Designing a minibinder for a ChrR-like cupin protein

The target is a ChrR-like cupin domain-containing protein from Bacillales.

Target sequence: METENKHKLIKWEEMNWEPGIYENTEMSYLYEDEQGRLCFLVKLHPGSFIPMHDHPRREFAYLIKGDLILNENEVMKEGDFLTAGLAESHDVRTENGALLYVFIDYHVIRQRIVEIETTS

Starting binder sequence: SEEEEAAILRKVIKALRELPKENKNVSIDDAAKIAFKILKESGNTSPELKKKVRRLITVFLFFI

Predicted starting complex, target first:
């Protein structure tokens, strides 16, 4: 099993886009390790909606392009930073589309997911 | 095949979306169990697909 983290440059034109969990969303995964660190991009096409949700661990998001509306009245604009953790729920909408960078550190949760994988 | 893997991932996504929520939370155990059950029933043993399924579970729990 590969456990080493290495210097890695991912060029924009080489990124792979996969369907996201929610309609009109796409994901590009940039980095993941066994310590439960995950970095990815989220592309929200116009009209995307992410339903109200909580965050089991702290999530960090940077808005690269576009704009978002959180909880119907909080506007996040290009260049803004958002972080949300446990019991800090919100929903997310975009009229014009958005591109975000997201980082999460979910080590304990990853351990639990792996445990379930091995017993399933 | 890419088509087979995409179909499996779509099944996982649909199953995750249908999970019940309590206080706007989804059970980690429930999400992982249903996703890996679908993967196991598919018979596909691709390490890449398994990794993608783990990522779907994780992203579903956190997403934005």
């Amino acid at each position: 099993m590969e456990t080493e983290n290495k210097h890695k440059l991912i060029k924009w034109e080489e990124m792979n886009w996969e369907p996201g969990i929610y309609e009109n969303t796409e994901m590009s995964y940039l980095y993941e390790d066994e310590q439960g660190r995950l970095c990815f991009l989220v592309k929200l096409h116009p009209g995307s909606f992410i339903p109200m949700h909580d965050h089991p661990r702290r999530e960090f998001a940077y808005l690269i392009k576009g704009d978002l509306i959180l909880n119907e009245n909080e506007v996040m604009k290009e260049g803004d930073f958002l972080t949300a953790g446990l019991a800090e729920s919100h929903d997310v909408r975009t009229e014009n589309g958005a591109l975000l960078y997201v980082f999460i550190d979910y080590h304990v949760i990853r351990q639990r997911i792996v445990e379930i994988e091995t017993t399933s | 095949s890419e088509e087979e893997e995409a179909a499996i991932l779509r099944k996982v996504i649909k199953a995750l979306r249908e999970l019940p929520k309590e206080n706007k939370n989804v059970s980690i155990d429930d999400a992982a169990k249903i996703a890996f059950k679908i993967l196991k029933e598919s018979g596909n043993t691709s390490p890449e697909l398994k990794k993608k399924v783990r990522r779907l579970i994780t992203v579903f729990l956190f997403f934005i």

All structures and binding effects described here are computed predictions, not laboratory measurements.

1. The first variant changes the binder's isoleucine 13 to arginine, isoleucine 28 to threonine and lysine 50 to arginine, and predicted affinity rises. In the first helix, Arg13 keeps the contact with target Ile21 and also reaches Pro19. In the second, position 28 moves from target Ile109 to Arg112. In the third, Arg50 forms a salt bridge with target Glu117, which lysine only grazed. Arginine's reach may help at both sites, though no substitution is tested alone. This variant becomes the parent sequence.

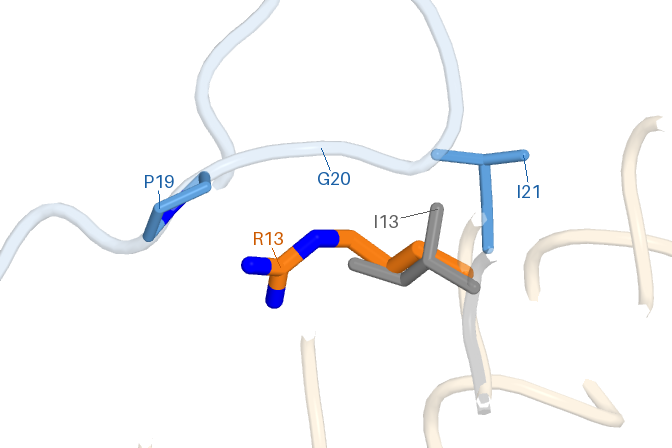
Isoleucine 13 to arginine, with the old side chain in gray, the new one in orange, and target Pro19, Gly20 and Ile21 in blue. Here and below, any dashes link polar atoms that lie close in one sampled model; only those that persist from model to model count as bonds in the text.

2. Changing arginine 13 to asparagine, isoleucine 57 to phenylalanine and isoleucine 64 to histidine sends computed binding sharply down. No reliable bound arrangement emerges, so the cause is uncertain. The replaced residues had touched target Pro19 and Ile21, Ile113, and the pocket around His53, respectively.

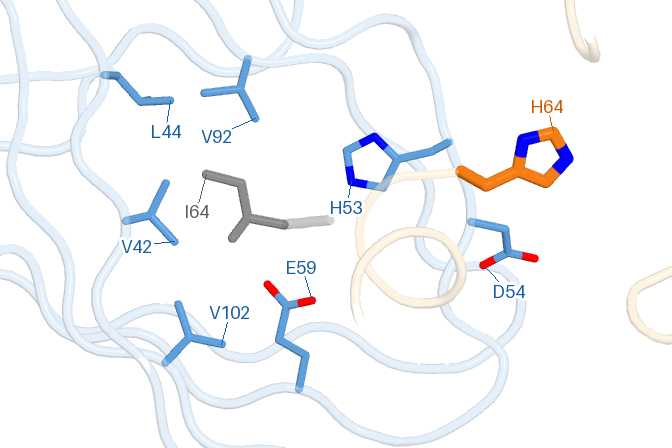
Isoleucine 64 to histidine, overlaid on the parent's pose, near target Val42, His53 and Glu59.

3. With arginine 17 to tyrosine, lysine 24 to histidine, aspartate 29 to phenylalanine and arginine 55 to leucine, the design is predicted to bind more weakly. Positions 17 and 24 lose hydrogen bonds to the target backbone at Ile21 and Asp54. Positions 29 and 55 lose salt bridges to target Arg112 and Glu32. New packing, such as binder Leu55 against target Leu38, apparently cannot replace these polar links.

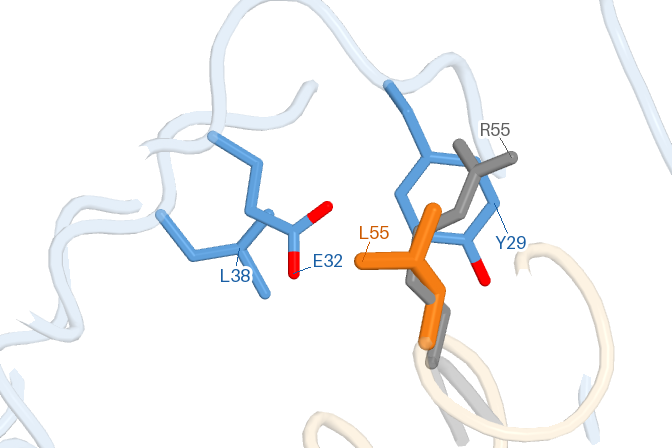
Arginine 55 to leucine beside target Tyr29, Glu32 and Leu38.

4. Predicted affinity falls with lysine 24 to alanine, leucine 61 to aspartate and isoleucine 64 to arginine. At the binder's tip, Arg64 gives up backbone hydrogen bonds to target His53, His55 and His90, perhaps because a long, charged side chain fits poorly there. Binder Asp61 gains contact with target Pro56, but Ala24 lets go of target Met52 and Asp54.

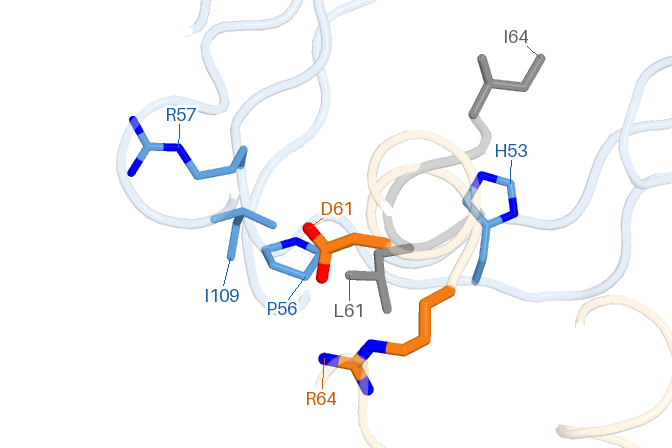
Isoleucine 64 to arginine and leucine 61 to aspartate near target His53, Pro56 and Arg57, with the parent overlaid on the new pose.

5. Together, lysine 40 to threonine, lysine 51 to phenylalanine and arginine 54 to lysine are predicted to be harmless, with no clear benefit. Binder Lys54 preserves the salt bridge to target Glu117, suggesting that either positive side chain can serve. Phe51 settles against target Glu32, while binder Arg55 switches its salt bridge from that residue to Glu18. The parent sequence stays.

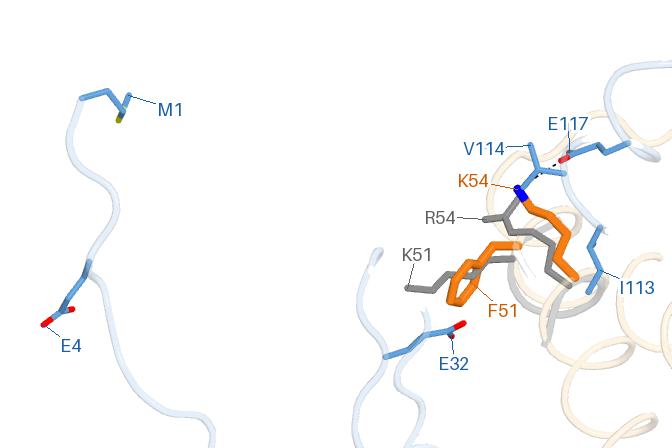
Arginine 54 to lysine and lysine 51 to phenylalanine, with target Glu32, Ile113 and Glu117.

6. Next come phenylalanine 36 to tyrosine, phenylalanine 63 to methionine and isoleucine 64 to valine, and computed binding goes up. In the second helix, Tyr36 adds a hydrogen bond to target Glu117 and packing against Ile116. The binder's tail actually loses contacts: Met63 retains target Tyr22 and Ile50 but not Met27 or Val42, and both new tail residues shed backbone hydrogen bonds. The contacts therefore explain the gain only partly. All three substitutions enter the parent sequence.

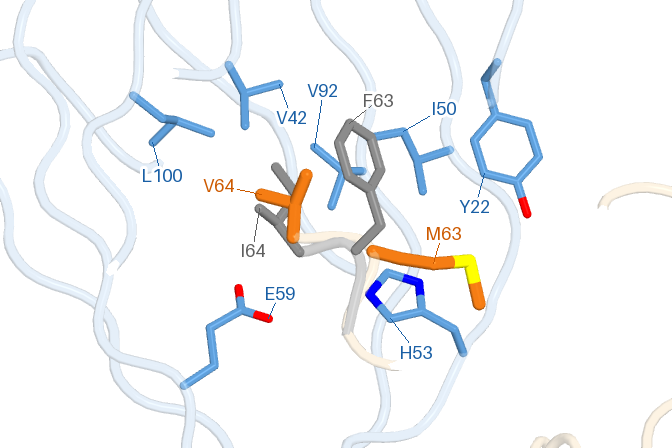
Isoleucine 64 to valine and phenylalanine 63 to methionine among target Tyr22, Ile50, His53 and Leu100.

7. For arginine 17 to leucine, threonine 28 to glutamate and arginine 55 to isoleucine, the predicted effect is strongly negative. Binder Leu17 and Ile55 still touch their old neighbors, but hydrocarbon side chains cannot supply the hydrogen bond to target Ile21 or the salt bridge to Glu32. Position 28 shifts from target Arg112 to Ile109, and the binder's first loop loses its hold on target Asp54.

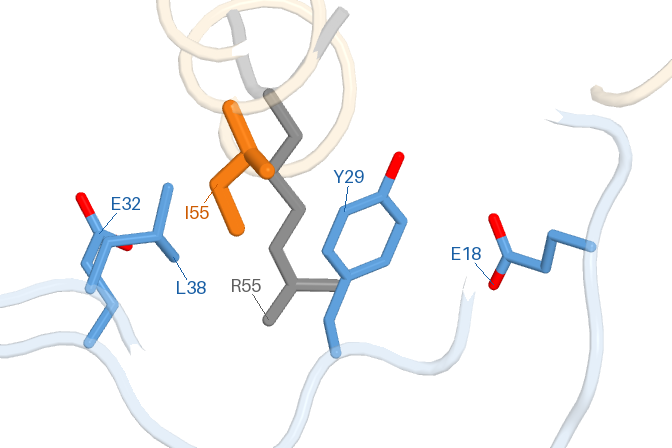
Arginine 55 to isoleucine near target Glu18, Tyr29, Glu32 and Leu38.

8. A variant carrying arginine 13 to leucine, lysine 24 to serine and alanine 32 to tryptophan is predicted to bind far more weakly. Its placement is too uncertain to read contacts from. In the parent sequence, Ala32 lies against target Ile116, so tryptophan might crowd that helix, but this is conjecture.

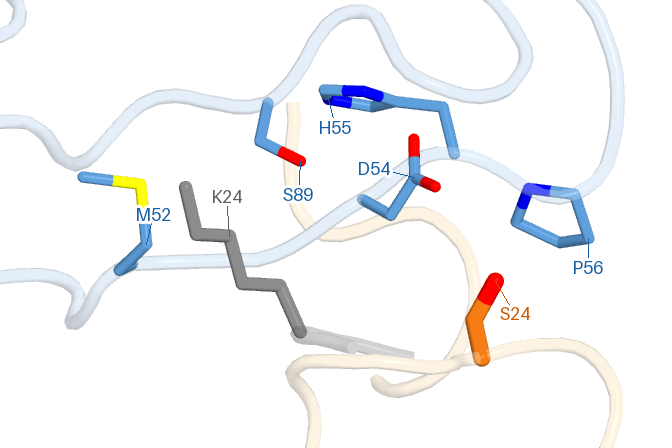
Lysine 24 to serine, overlaid on the parent's pose, near target Met52, Asp54 and His55.

9. Computed binding holds about steady with proline 20 to glycine, lysine 24 to alanine, tyrosine 36 to phenylalanine and phenylalanine 62 to serine. Binder Gly20 only skims the target, and Phe36 keeps its packing without the hydrogen bond. Ala24 retains the backbone link to target Asp54. Ser62 loses target Pro56, Arg57 and Tyr106, a cost possibly offset by new salt bridges from binder Arg17 and Lys21 to target Glu23. Nothing is carried forward.

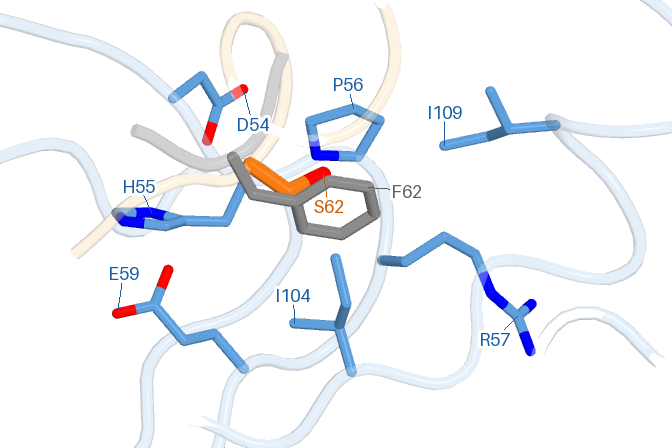
Phenylalanine 62 to serine beside target Pro56, Arg57 and Ile104.

10. Substituting lysine 21 to glycine, lysine 24 to leucine and arginine 50 to valine leaves predicted affinity essentially unchanged. The binder's first loop loses hydrogen bonds to target Met52 and Asp54, although Leu24 may compensate by resting against target His53 and Asp54. Val50 touches target Glu117, as arginine does in this parent sequence, which is retained.

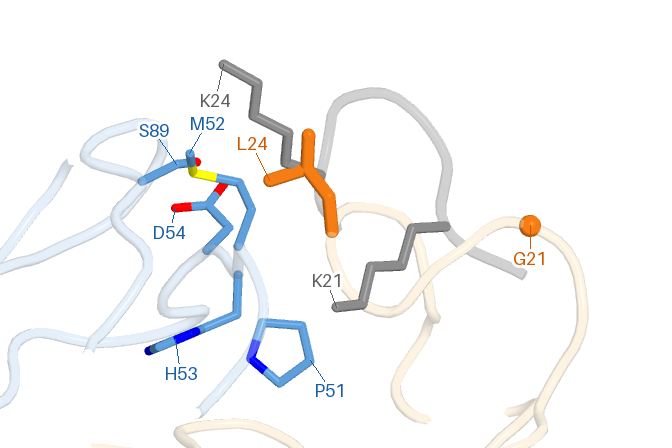
Lysine 24 to leucine and lysine 21 to glycine along target Met52, His53 and Asp54.

11. The combination of tyrosine 36 to lysine, threonine 58 to isoleucine and valine 64 to glutamate is predicted to be very harmful. Binder Lys36 loses the ring's packing on target Ile113, Ile116 and Glu117. Glu64 now lies against target Tyr22, perhaps because its charge is unwelcome near target Glu59. Broader hydrophobic contact from binder Ile58 does not rescue the variant.

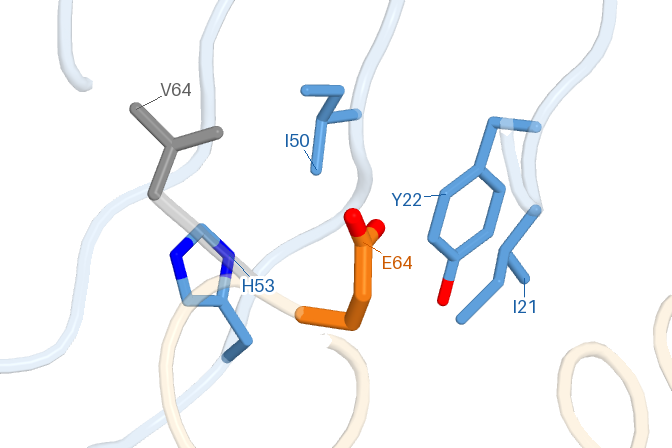
Valine 64 to glutamate near target Tyr22, Ile50 and His53, with the parent overlaid on the new pose.

12. With lysine 24 to alanine, asparagine 25 to histidine, tyrosine 36 to phenylalanine and lysine 40 to arginine, the design is predicted to bind more tightly. In the second helix, Arg40 hydrogen-bonds to the backbone of target Ser120, which lysine scarcely reached. Ala24 adds packing against target His53, and His25 preserves the hydrogen bond to target Asp54. Phe36 gives up tyrosine's bond to target Glu117, suggesting that the hydroxyl is dispensable. This becomes the parent sequence.

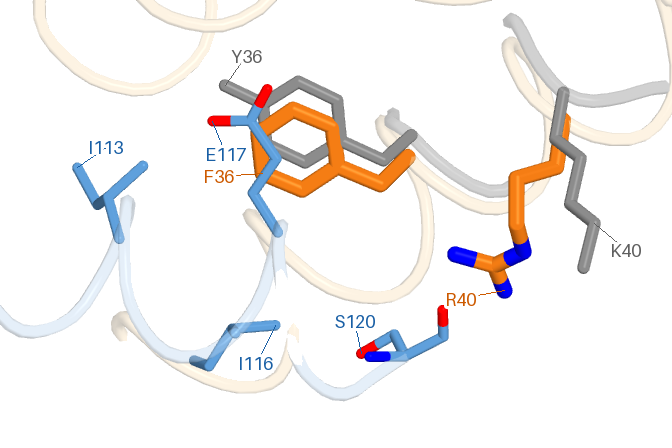
Tyrosine 36 to phenylalanine and lysine 40 to arginine beside target Ile113, Glu117 and Ser120.

13. Predicted affinity falls steeply with arginine 13 to methionine, lysine 51 to asparagine and valine 64 to glutamine. In the current parent sequence, Val64 nestles against target Ile50 and Leu100 and bonds to His53. Polar Gln64 trades these for a backbone link to target Asp54. Binder Met13 and Arg17 also lose packing on the target's Ile21 loop, while position 51 had little contact to lose.

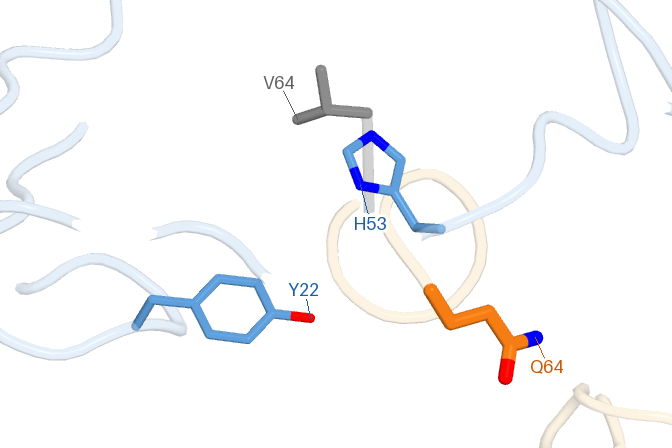
Valine 64 to glutamine near target Tyr22 and His53, with the parent overlaid on the new pose.

14. Arginine 13 to phenylalanine, arginine 54 to methionine and phenylalanine 62 to tyrosine have a large negative predicted effect. Binder Tyr62 gains a hydrogen bond to the backbone of target Arg57. However, Phe13 misses target Pro19, and neutral Met54 cannot form the salt bridge to target Glu117. Those losses, along with broken hydrogen bonds from the binder's first loop, seem to outweigh the gain.

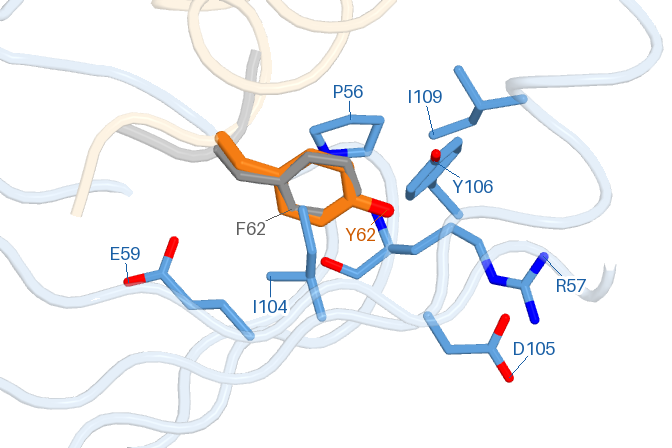
Phenylalanine 62 to tyrosine among target Pro56, Arg57, Ile104 and Ile109.

15. After arginine 13 to methionine, arginine 55 to lysine, leucine 56 to isoleucine and phenylalanine 60 to asparagine, computed binding goes far down. The binder shifts, and Met13 loses target Pro19. Lys55 keeps the salt bridge to target Glu32 and Asn60 bonds to target Tyr29, but positions 56 and 60 both leave target Ile21. Removing hydrophobic cover from that side chain is a plausible cost.

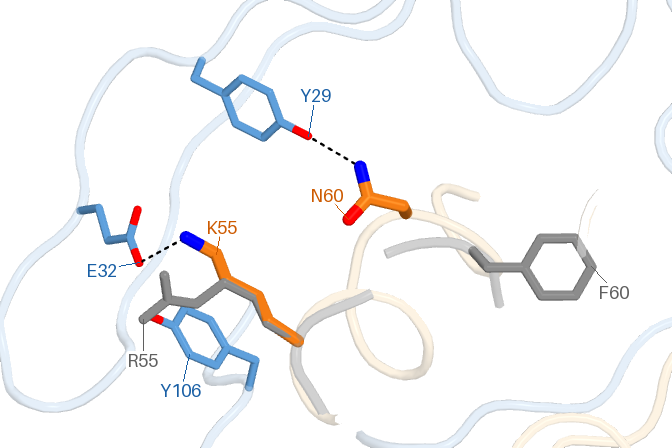
Arginine 55 to lysine and phenylalanine 60 to asparagine near target Tyr29, Glu32 and Tyr106, with the parent overlaid on the new pose.

16. Combining leucine 16 to valine, alanine 24 to methionine, arginine 50 to histidine and threonine 58 to methionine is predicted to be highly harmful. The shorter, mostly neutral His50 loses the salt bridge that arginine makes with target Glu117 in this parent sequence. Binder Val16 stays peripheral, while Met24 and Met58 add contacts. Since variant 10 tolerates valine at position 50, the lost bridge may not explain the whole drop.

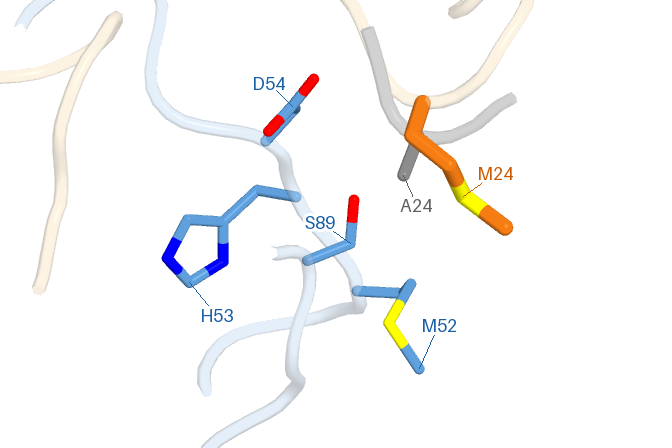
Alanine 24 to methionine beside target Met52, His53 and Asp54.

17. Restoring starting residues through alanine 24 to lysine, arginine 50 to lysine and methionine 63 to phenylalanine makes predicted affinity fall sharply. Despite its charge, Lys50 does not keep the salt bridge to target Glu117, and Lys24 loses packing on target His53. Phe63 reaches further, to target Thr25, Met27 and Val42, showing that broader contact does not guarantee a better prediction.

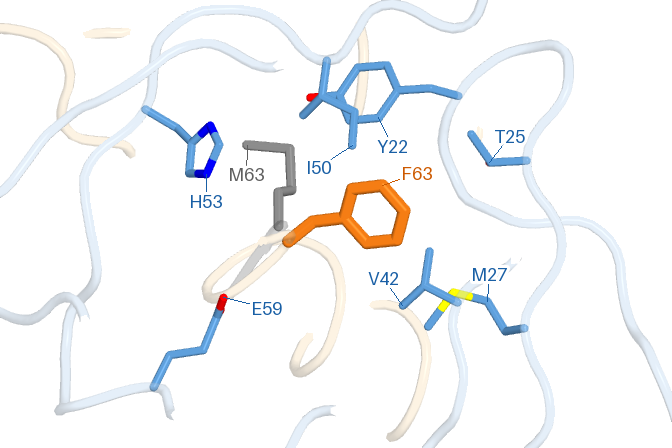
Methionine 63 to phenylalanine among target Tyr22, Met27, Val42 and Ile50.

18. The variant with phenylalanine 36 to asparagine, arginine 54 to glutamate, arginine 55 to valine and threonine 58 to valine is predicted to bind much more weakly. The binder shifts, losing aromatic packing on target Ile113 and the salt bridges from positions 54 and 55. Glu54 may also repel target Glu117. Val58 adds contact with target Ile104, apparently too little to compensate.

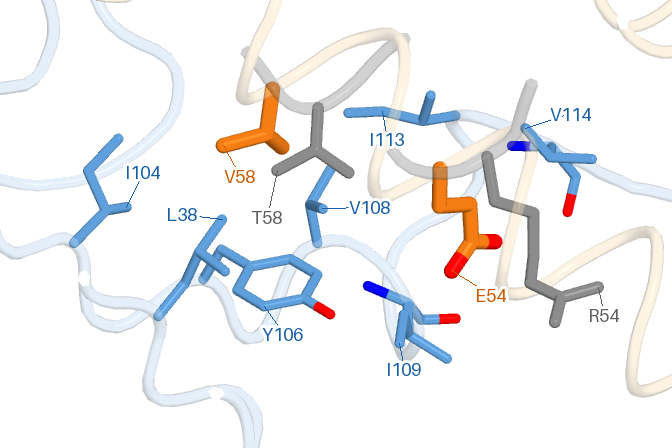
Threonine 58 to valine and arginine 54 to glutamate near target Ile104, Tyr106 and Val114.

The best design overall is variant 12, which includes substitutions inherited from variants 1 and 6 and is predicted to bind far more tightly than the starting binder.

Final sequence: SEEEEAAILRKVRKALRELPKENAHVSTDDAAKIAFKILRESGNTSPELRKKVRRLITVFLFMV

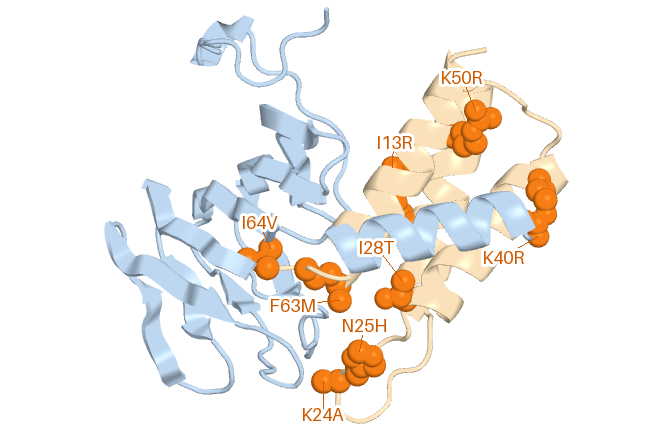
The final complex, with the target in pale blue, the binder in pale orange and side chains that differ from the start as orange spheres.

Because substitutions always come in groups, the preferences of single positions are inferences. Around the target's Pro19 to Tyr22 loop, the predictions favor arginines at binder positions 13 and 17, with hydrophobic Leu56, Val59 and Phe60 covering target Ile21. Along the target helix, they favor an aromatic ring at binder position 36, a small residue at 32, aspartate at 29 facing target Arg112, and arginine at 50 plus a positive charge at 54 facing target Glu117. Binder Arg40 reaches target Ser120, and Arg55 both packs against target Tyr29 and pairs with Glu32.

Near target Ile50 and His53, the predictions favor a hydrophobic binder tail, with methionine at 63 and a compact, branched residue at 64. Binder Ala24 and His25 hold target Asp54, although that loop and position 62 tolerate some change. Variants fare poorly in the predictions when they put a polar or charged side chain at 36 or 64, remove the positive charge at 54, or replace Arg13, Arg17, Arg55 or Thr58. In particular, they argue against trading established salt bridges and hydrogen bonds for extra hydrophobic bulk.